Designing a minibinder against Halomonas Thioesterase-3

The starting design was a minibinder of 64 residues with no well-defined position on its target, Thioesterase-3 from Halomonas. All structures and binding effects described here were predicted by computation, and none was measured in an experiment.

Target sequence: MDHRVARSTVRVRGFHLDGYAHVNNARYLEFLEEGRWAYFEQQFDLAALFNEGLAVVAVNLNINYRRAAVMNDELEILTSLSAINHRSAVMHQAIHRVVDGKRIADADFTFMLLDTRSGRTMAIEQKLREILVPLVLARNALQG

Starting binder sequence: SPIEPVILRVEAGPDDDNPDGILIRGTIDRPPEAGPLTWEEILELYERLGAMVSEEQAKQRRRR

Here is the predicted structure of the unmutated complex.
């Protein structure tokens, strides 16, 4: 797998389901968030980032729900960086059902970097840009 | 120009990439200069997206 892609998996359990035996839509948001954490853990030293007072803050969420998941589905969440702007970046995420490859959901998560000591957002320049630009993949890289 | 307000949209429609499915799309957008999304804004998107998904799931269960 491309090192610029983070992969996480989840097995749908009873506690994920609503009263109609489908995955609760709040759970998809949790799966996507866990995928973003997996991405940051894979690509960065999270302890060092936290010690320097750096935080990720959302400025746009675009979430597409395409298909319901049911008990015992195994879901694969793929996450990669898809764009870098002057003050923001975009992660693209896709959720597939492992058994048949069907797309369950996908999302674009636009974020900024916050310096928690000053409370100000940061431009993505110089060292930050040198770290992030090599990680960028086109959104269609996650279609499988 | 003045900073535009948060845009919150939730919509359903055909899924060009998945013809046998539905697409329910949720978007919340804030101009970068206005600062990060608040928890309240994110929760509003969550609630609206969830409501539309739940309604669509209920329709499909009634048809089966």

Each round introduced one or more mutations into the best binder so far, called the template, and compared the variant with it.

The first round made R61T in the binder's helix, where the arginine had no known partner. Predicted binding was essentially unchanged, and the mutation was not kept. The threonine only grazed target Y20.

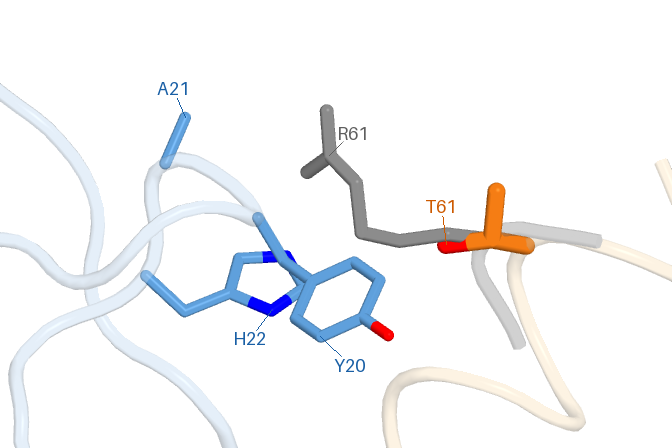
R61T is shown near target Y20, A21 and H22, with the old side chain gray, the new one orange and target residues blue. Each close-up shows one of several predicted models, with close polar atoms joined by dashes; the discussion ignores those that don't recur across predictions.

Round 2 tested D20N at a loop aspartate whose contacts were likewise undefined. The variant ranked level with the template. Removing this negative charge left the binder without a settled position, and the starting design remained in use.

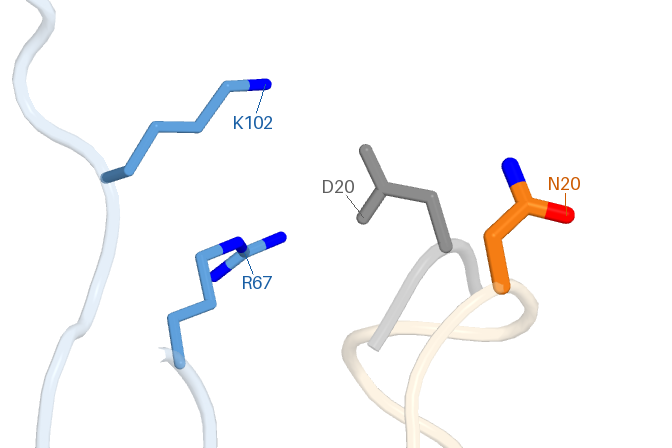
D20N is shown with target R67 and K102.

Round 3 combined I22Y in a loop with T27I, I28H and D29Q in the second strand. None of the original residues had assignable contacts. The predicted effect was negative. The variant could not be placed reliably either, so no contact explained the decline.

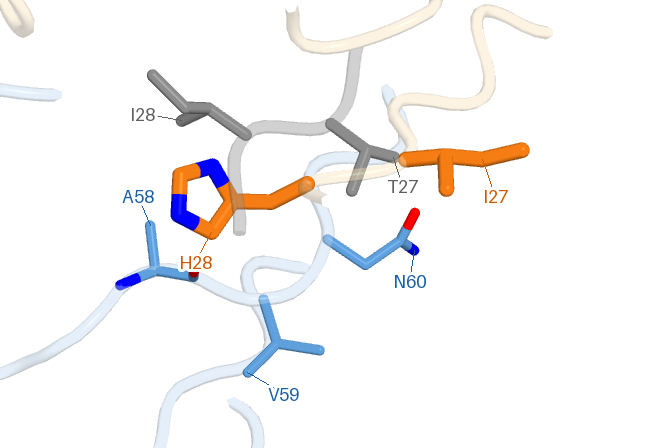
An overlay shows I28H and T27I near target A58, V59 and N60.

In round 4, L23D put an acid in place of a loop leucine with no established partner. This variant ranked lower than the template. Its placement stayed uncertain, leaving the cause unclear.

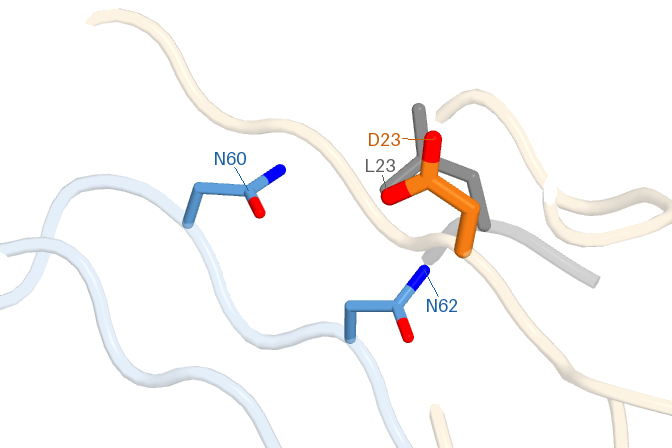
An overlay shows L23D near target N60 and N62.

Round 5 changed the same leucine to proline, L23P. Predicted binding was greatly improved, and the variant became the template. The binder now sat in a defined position, with P23 against target N64 and R66. Proline restricts backbone rotation, so it may have shaped the loop in a way that helped the following strand pair with the target.

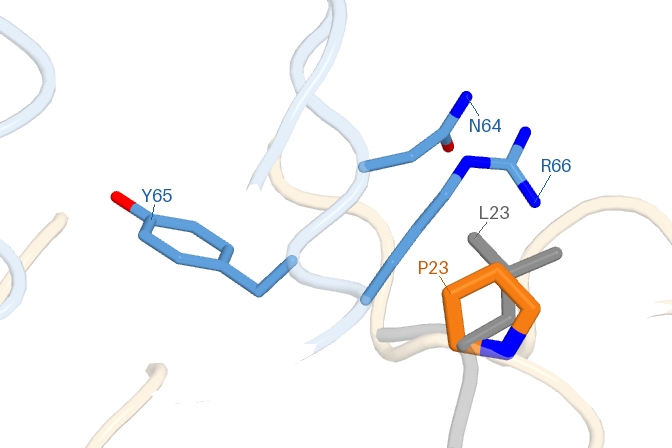
L23P is shown beside target N64, Y65 and R66.

Round 6 made I24V in the second strand, where the isoleucine's backbone was hydrogen-bonded to that of target Y65. The predicted effect was neutral, and the template stood. Valine preserved the bond, which does not involve the side chain. Elsewhere, binder N18 gained a hydrogen bond to the backbone of target R66, while binder R61 lost its packing against target Y20.

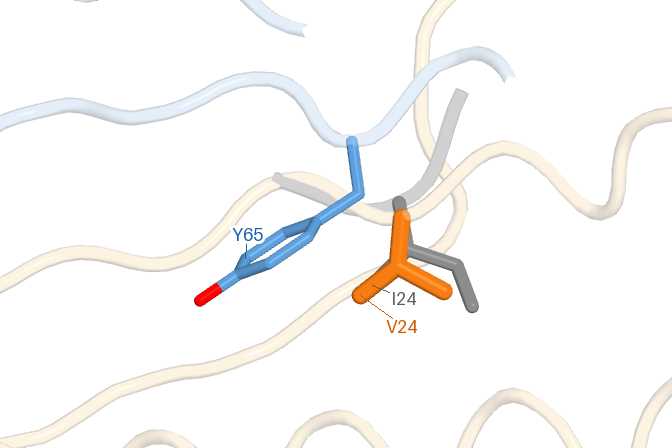
I24V is shown next to target Y65.

Round 7 tested R30L. The arginine lay against target A58 and V59, hydrogen-bonded to the A58 backbone and paired its own backbone with V59. The ranking hardly moved, and arginine stayed. Leucine retained the packing and pairing, suggesting that the charge and the bond to A58 were dispensable.

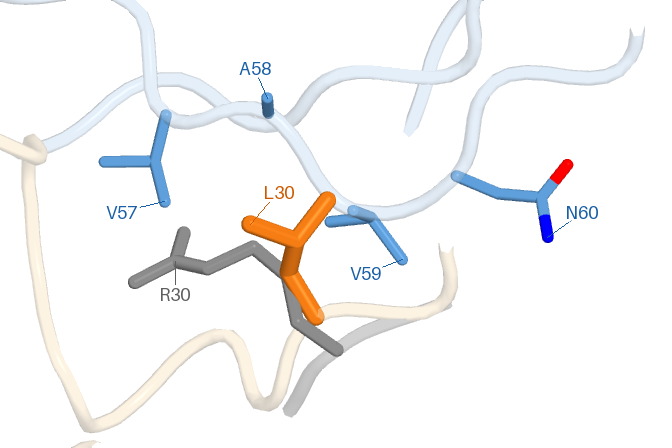
R30L is shown along target V57, A58, V59 and N60.

Round 8 combined R30V, G35P, W39D and S54D. Besides the arginine's strand contacts, G35 brushed target V57, W39 rested on target E33 and W37, and S54 hydrogen-bonded to target N25. Predicted binding was about the same, and the set was not adopted. V30 kept the contacts with V59, but P35 had no lasting partner. D39 and D54 lay near like charges, target E33 and D18 respectively, although D54 still bonded to N25. A new hydrogen bond from binder N18 to the target R66 backbone may have offset some of the cost.

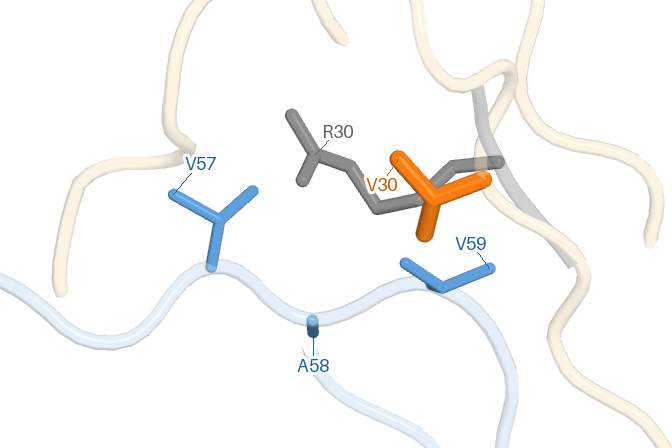
R30V is shown with target V57, A58 and V59.

In round 9, V53R replaced a helix valine nestled against target N25 and Y65. The mutation was expected to reduce affinity sharply. The binder lost its defined position, possibly because a long, charged side chain could not fit where the compact valine had sat.

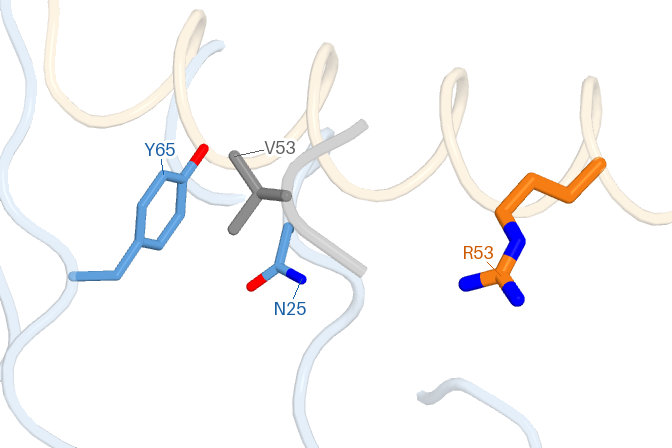
An overlay shows V53R near target N25 and Y65.

Round 10 introduced N18D, G21A, R30I and S54D. In the template, N18 lightly touched target R66, G21 had no steady partner, R30 lay along target A58 and V59, and S54 bonded to target N25. The variant ranked higher, and all four mutations were carried forward.

I30 kept the packing and backbone pairing, and D54 kept the bond to N25 despite lying near target D18. Binder D18 and A21 grazed target R67 and R66, respectively. Binder D16 switched its salt bridge from R66 to R67, while binder D20 lost its bridge to R67 and binder P14 its packing on target N64. Isoleucine's preference for strands or a more acidic loop beside two arginines may have helped, but no mutation could be credited alone.

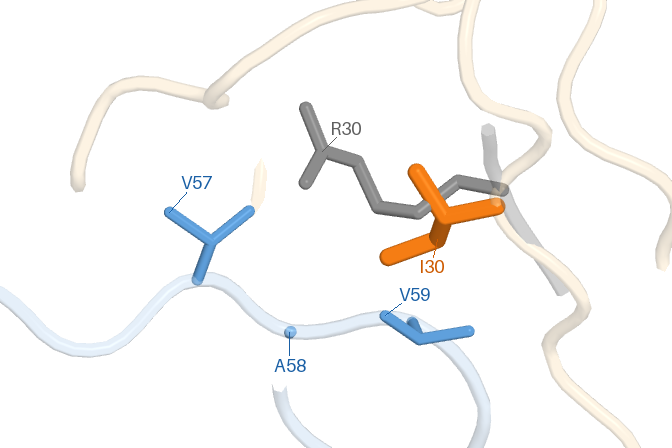
R30I is shown with target V57, A58 and V59.

Round 11 made I30M, P36R, V53E and D54E. I30 had paired with target V59, P36 had skimmed target V57 and L114, V53 had packed against target N25 and Y65, and D54 had bonded to N25. The predicted effect was strongly negative. M30 preserved the strand contacts, and R36, E53 and E54 formed hydrogen bonds to target G119, Y65 and N24, respectively, but binder Y46 lost its packing on target E30. Placing a charge in the valine's site may have outweighed the new bonds, though that mutation was not isolated.

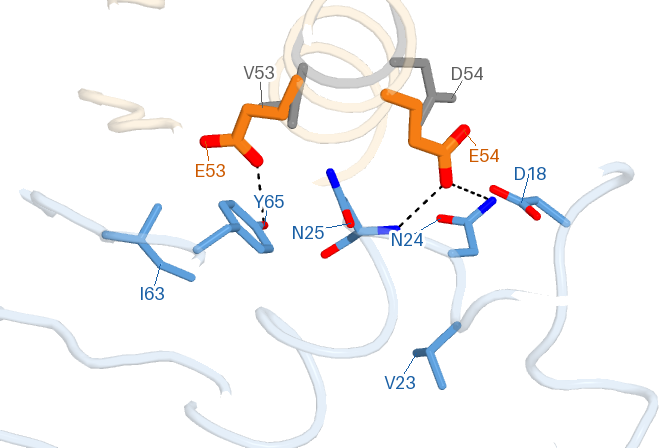
D54E and V53E are shown among target D18, N24, N25 and Y65.

Round 12 tested I42T at a helix position with no persistent target contact. Predicted binding was unchanged, so isoleucine remained. Threonine just reached target E33, probably too lightly to matter.

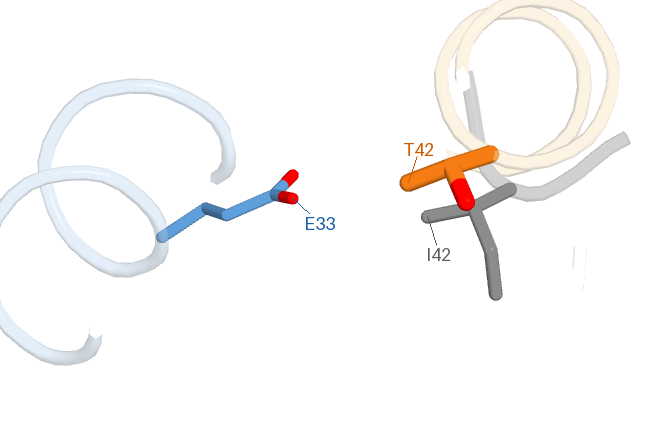
I42T is shown near target E33.

Round 13 combined P23W, I30W, P36F and L49I. In this template P23 brushed target Y65, I30 lay on target A58 and V59, P36 grazed target V57 and L114, and L49 packed against target L29. Predicted binding was reduced. W30 extended its packing to target N60 and L61, and F36 settled on L114, but W23 and I49 made only glancing contacts. Binder D16 lost its salt bridge to target R67, and binder Y46 its hydrogen bond to target R36. The added bulk or the loss of the prolines may have disturbed the fit.

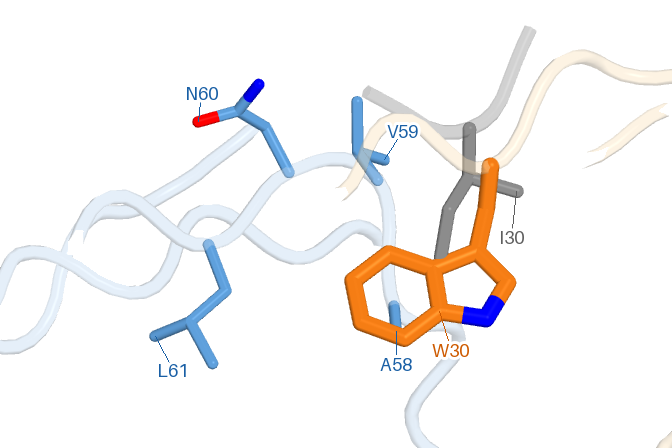
I30W is shown along target A58, V59, N60 and L61.

In round 14, G13L added a side chain to a loop glycine that had no regular partner. The variant ranked alongside the template and was set aside. Leucine packed against target N64, but this extra contact brought no evident benefit.

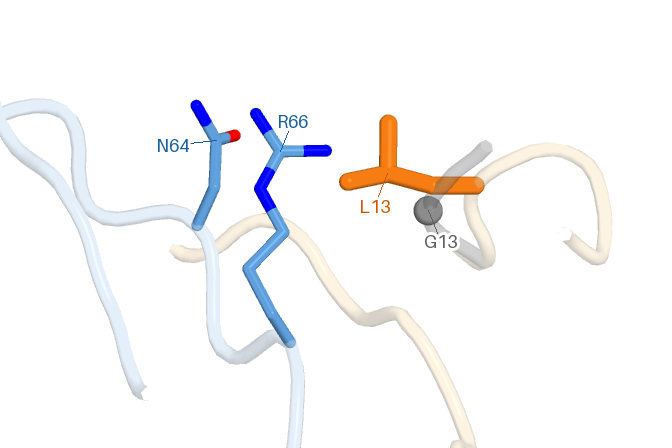
G13L is shown with target N64 and R66.

Round 15 made G50A in the helix, where glycine faintly contacted target N25 and A26. The predicted effect was negligible, and glycine was retained. Alanine packed against both residues, suggesting that there was room for a methyl group but little need for one.

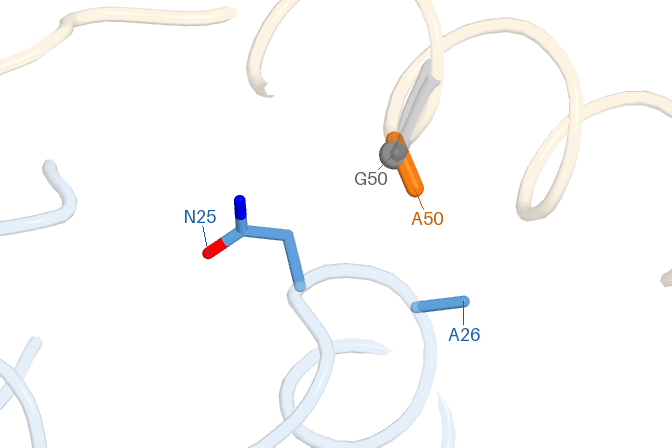
G50A is shown beside target N25 and A26.

Round 16 brought together V10A, A12P, D16E and I24V. V10 and A12, in the first strand, had no stable target contacts, whereas D16 formed a salt bridge with target R67 and I24 both paired with and packed against target Y65. Predicted binding stayed about level, leaving the template in place. A10 and P12 found no partners. E16 bridged target R66 and R67, binder D18 gained a salt bridge to target K102, and binder I22 paired with the R66 backbone. V24 kept its backbone bond but lost the packing, so gains and losses may have cancelled.

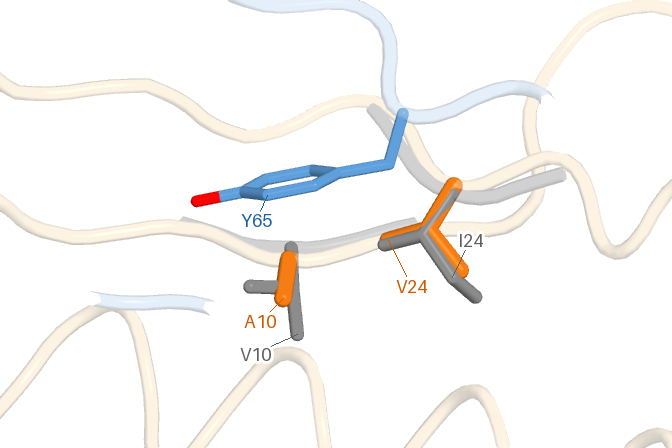
I24V and V10A are shown with target Y65.

Round 17 examined V10A alone, shortening a valine that lay outside the interface. The mutation was expected to leave affinity much as it was, and it was not kept. Alanine also made no steady contact with the target.

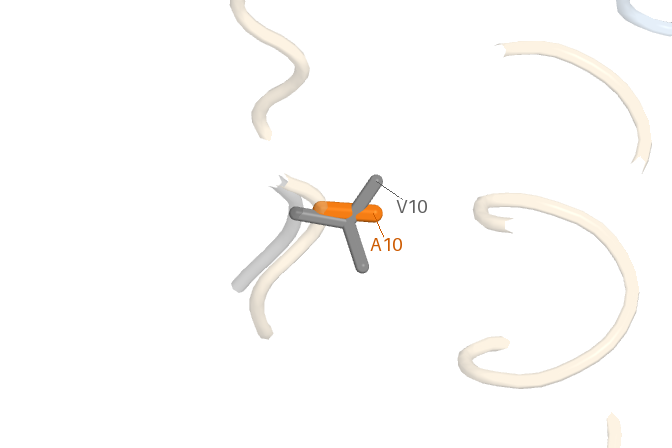
V10A is shown with no target residue close enough to be drawn.

Round 18 tested R25L in the second strand, where the arginine hydrogen-bonded to target N64. The variant ranked far lower and could no longer be placed with confidence. Leucine's side chain cannot form hydrogen bonds, so the mutation may have removed a contact that helped align the paired strands.

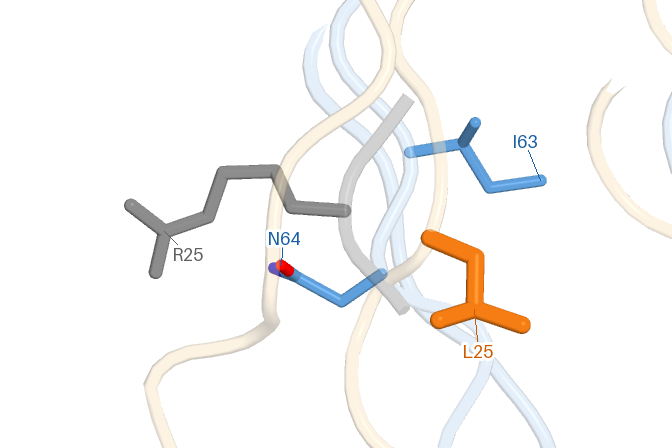
An overlay shows R25L near target I63 and N64.

In round 19, V53T replaced the valine lying against target N25 and Y65 with a polar residue of similar shape. Predicted binding was effectively unchanged, and valine stayed. Threonine packed against Y65 and hydrogen-bonded to N25. Binder D54 also engaged N25 more closely, while binder Y46 lost its packing on target E30. Set beside the arginine and glutamate variants, this suggested that the site accepted some polarity in a small, uncharged residue.

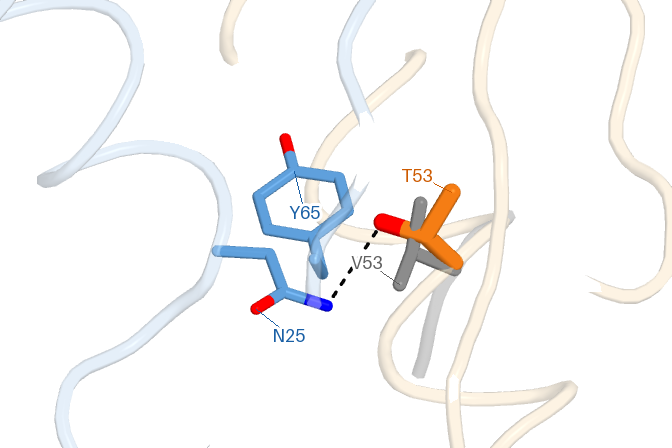
V53T is shown with target N25 and Y65.

The best design was the template from round 10, which carried N18D, G21A, L23P, R30I and S54D. It ranked far higher than the starting design and had a confidently predicted interface.

Final binder sequence: SPIEPVILRVEAGPDDDDPDAIPIRGTIDIPPEAGPLTWEEILELYERLGAMVDEEQAKQRRRR

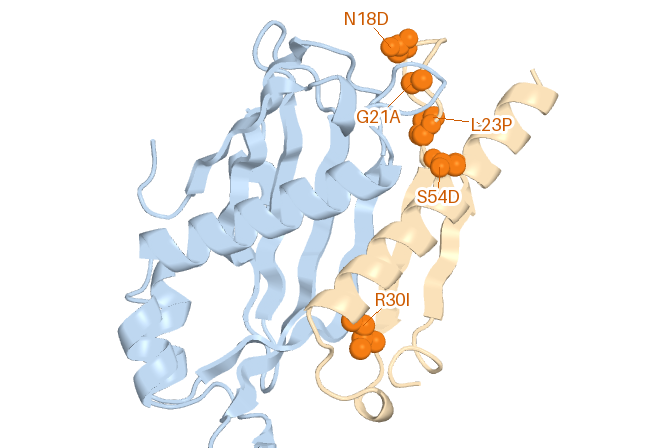
The final complex is shown with the target pale blue, the binder pale orange and the side chains that differ from the start as orange spheres.

Taken together, the predictions favored a binder that paired a strand with the target. Binder I24, G26, I28 and I30 formed backbone hydrogen bonds with target Y65, I63, L61 and V59, respectively. Proline at binder position 23 gave the only large gain, and arginine at 25, bonded to target N64, was strongly preferred to leucine. Position 30 was more tolerant, accepting arginine or a branched aliphatic residue against target V59. In the nearby loop, acidic binder D16 and D17 complemented target R67.

The binder's helix supplied the other part of the modelled interface. Its nonpolar and aromatic residues W39, L43, Y46 and L49 covered target L29, E30 and E33, with Y46 also hydrogen-bonding to target E33 and R36. Binder E47 formed a salt bridge with target R27, and polar D54 and Q57 bonded to target N25, although none of these side chains was tested singly. At binder position 53, the predictions favored compact, uncharged valine or threonine. They argued against a long, charged residue there, aspartate at 23, leucine at 25, and crowding the interface with several large aromatic residues at once.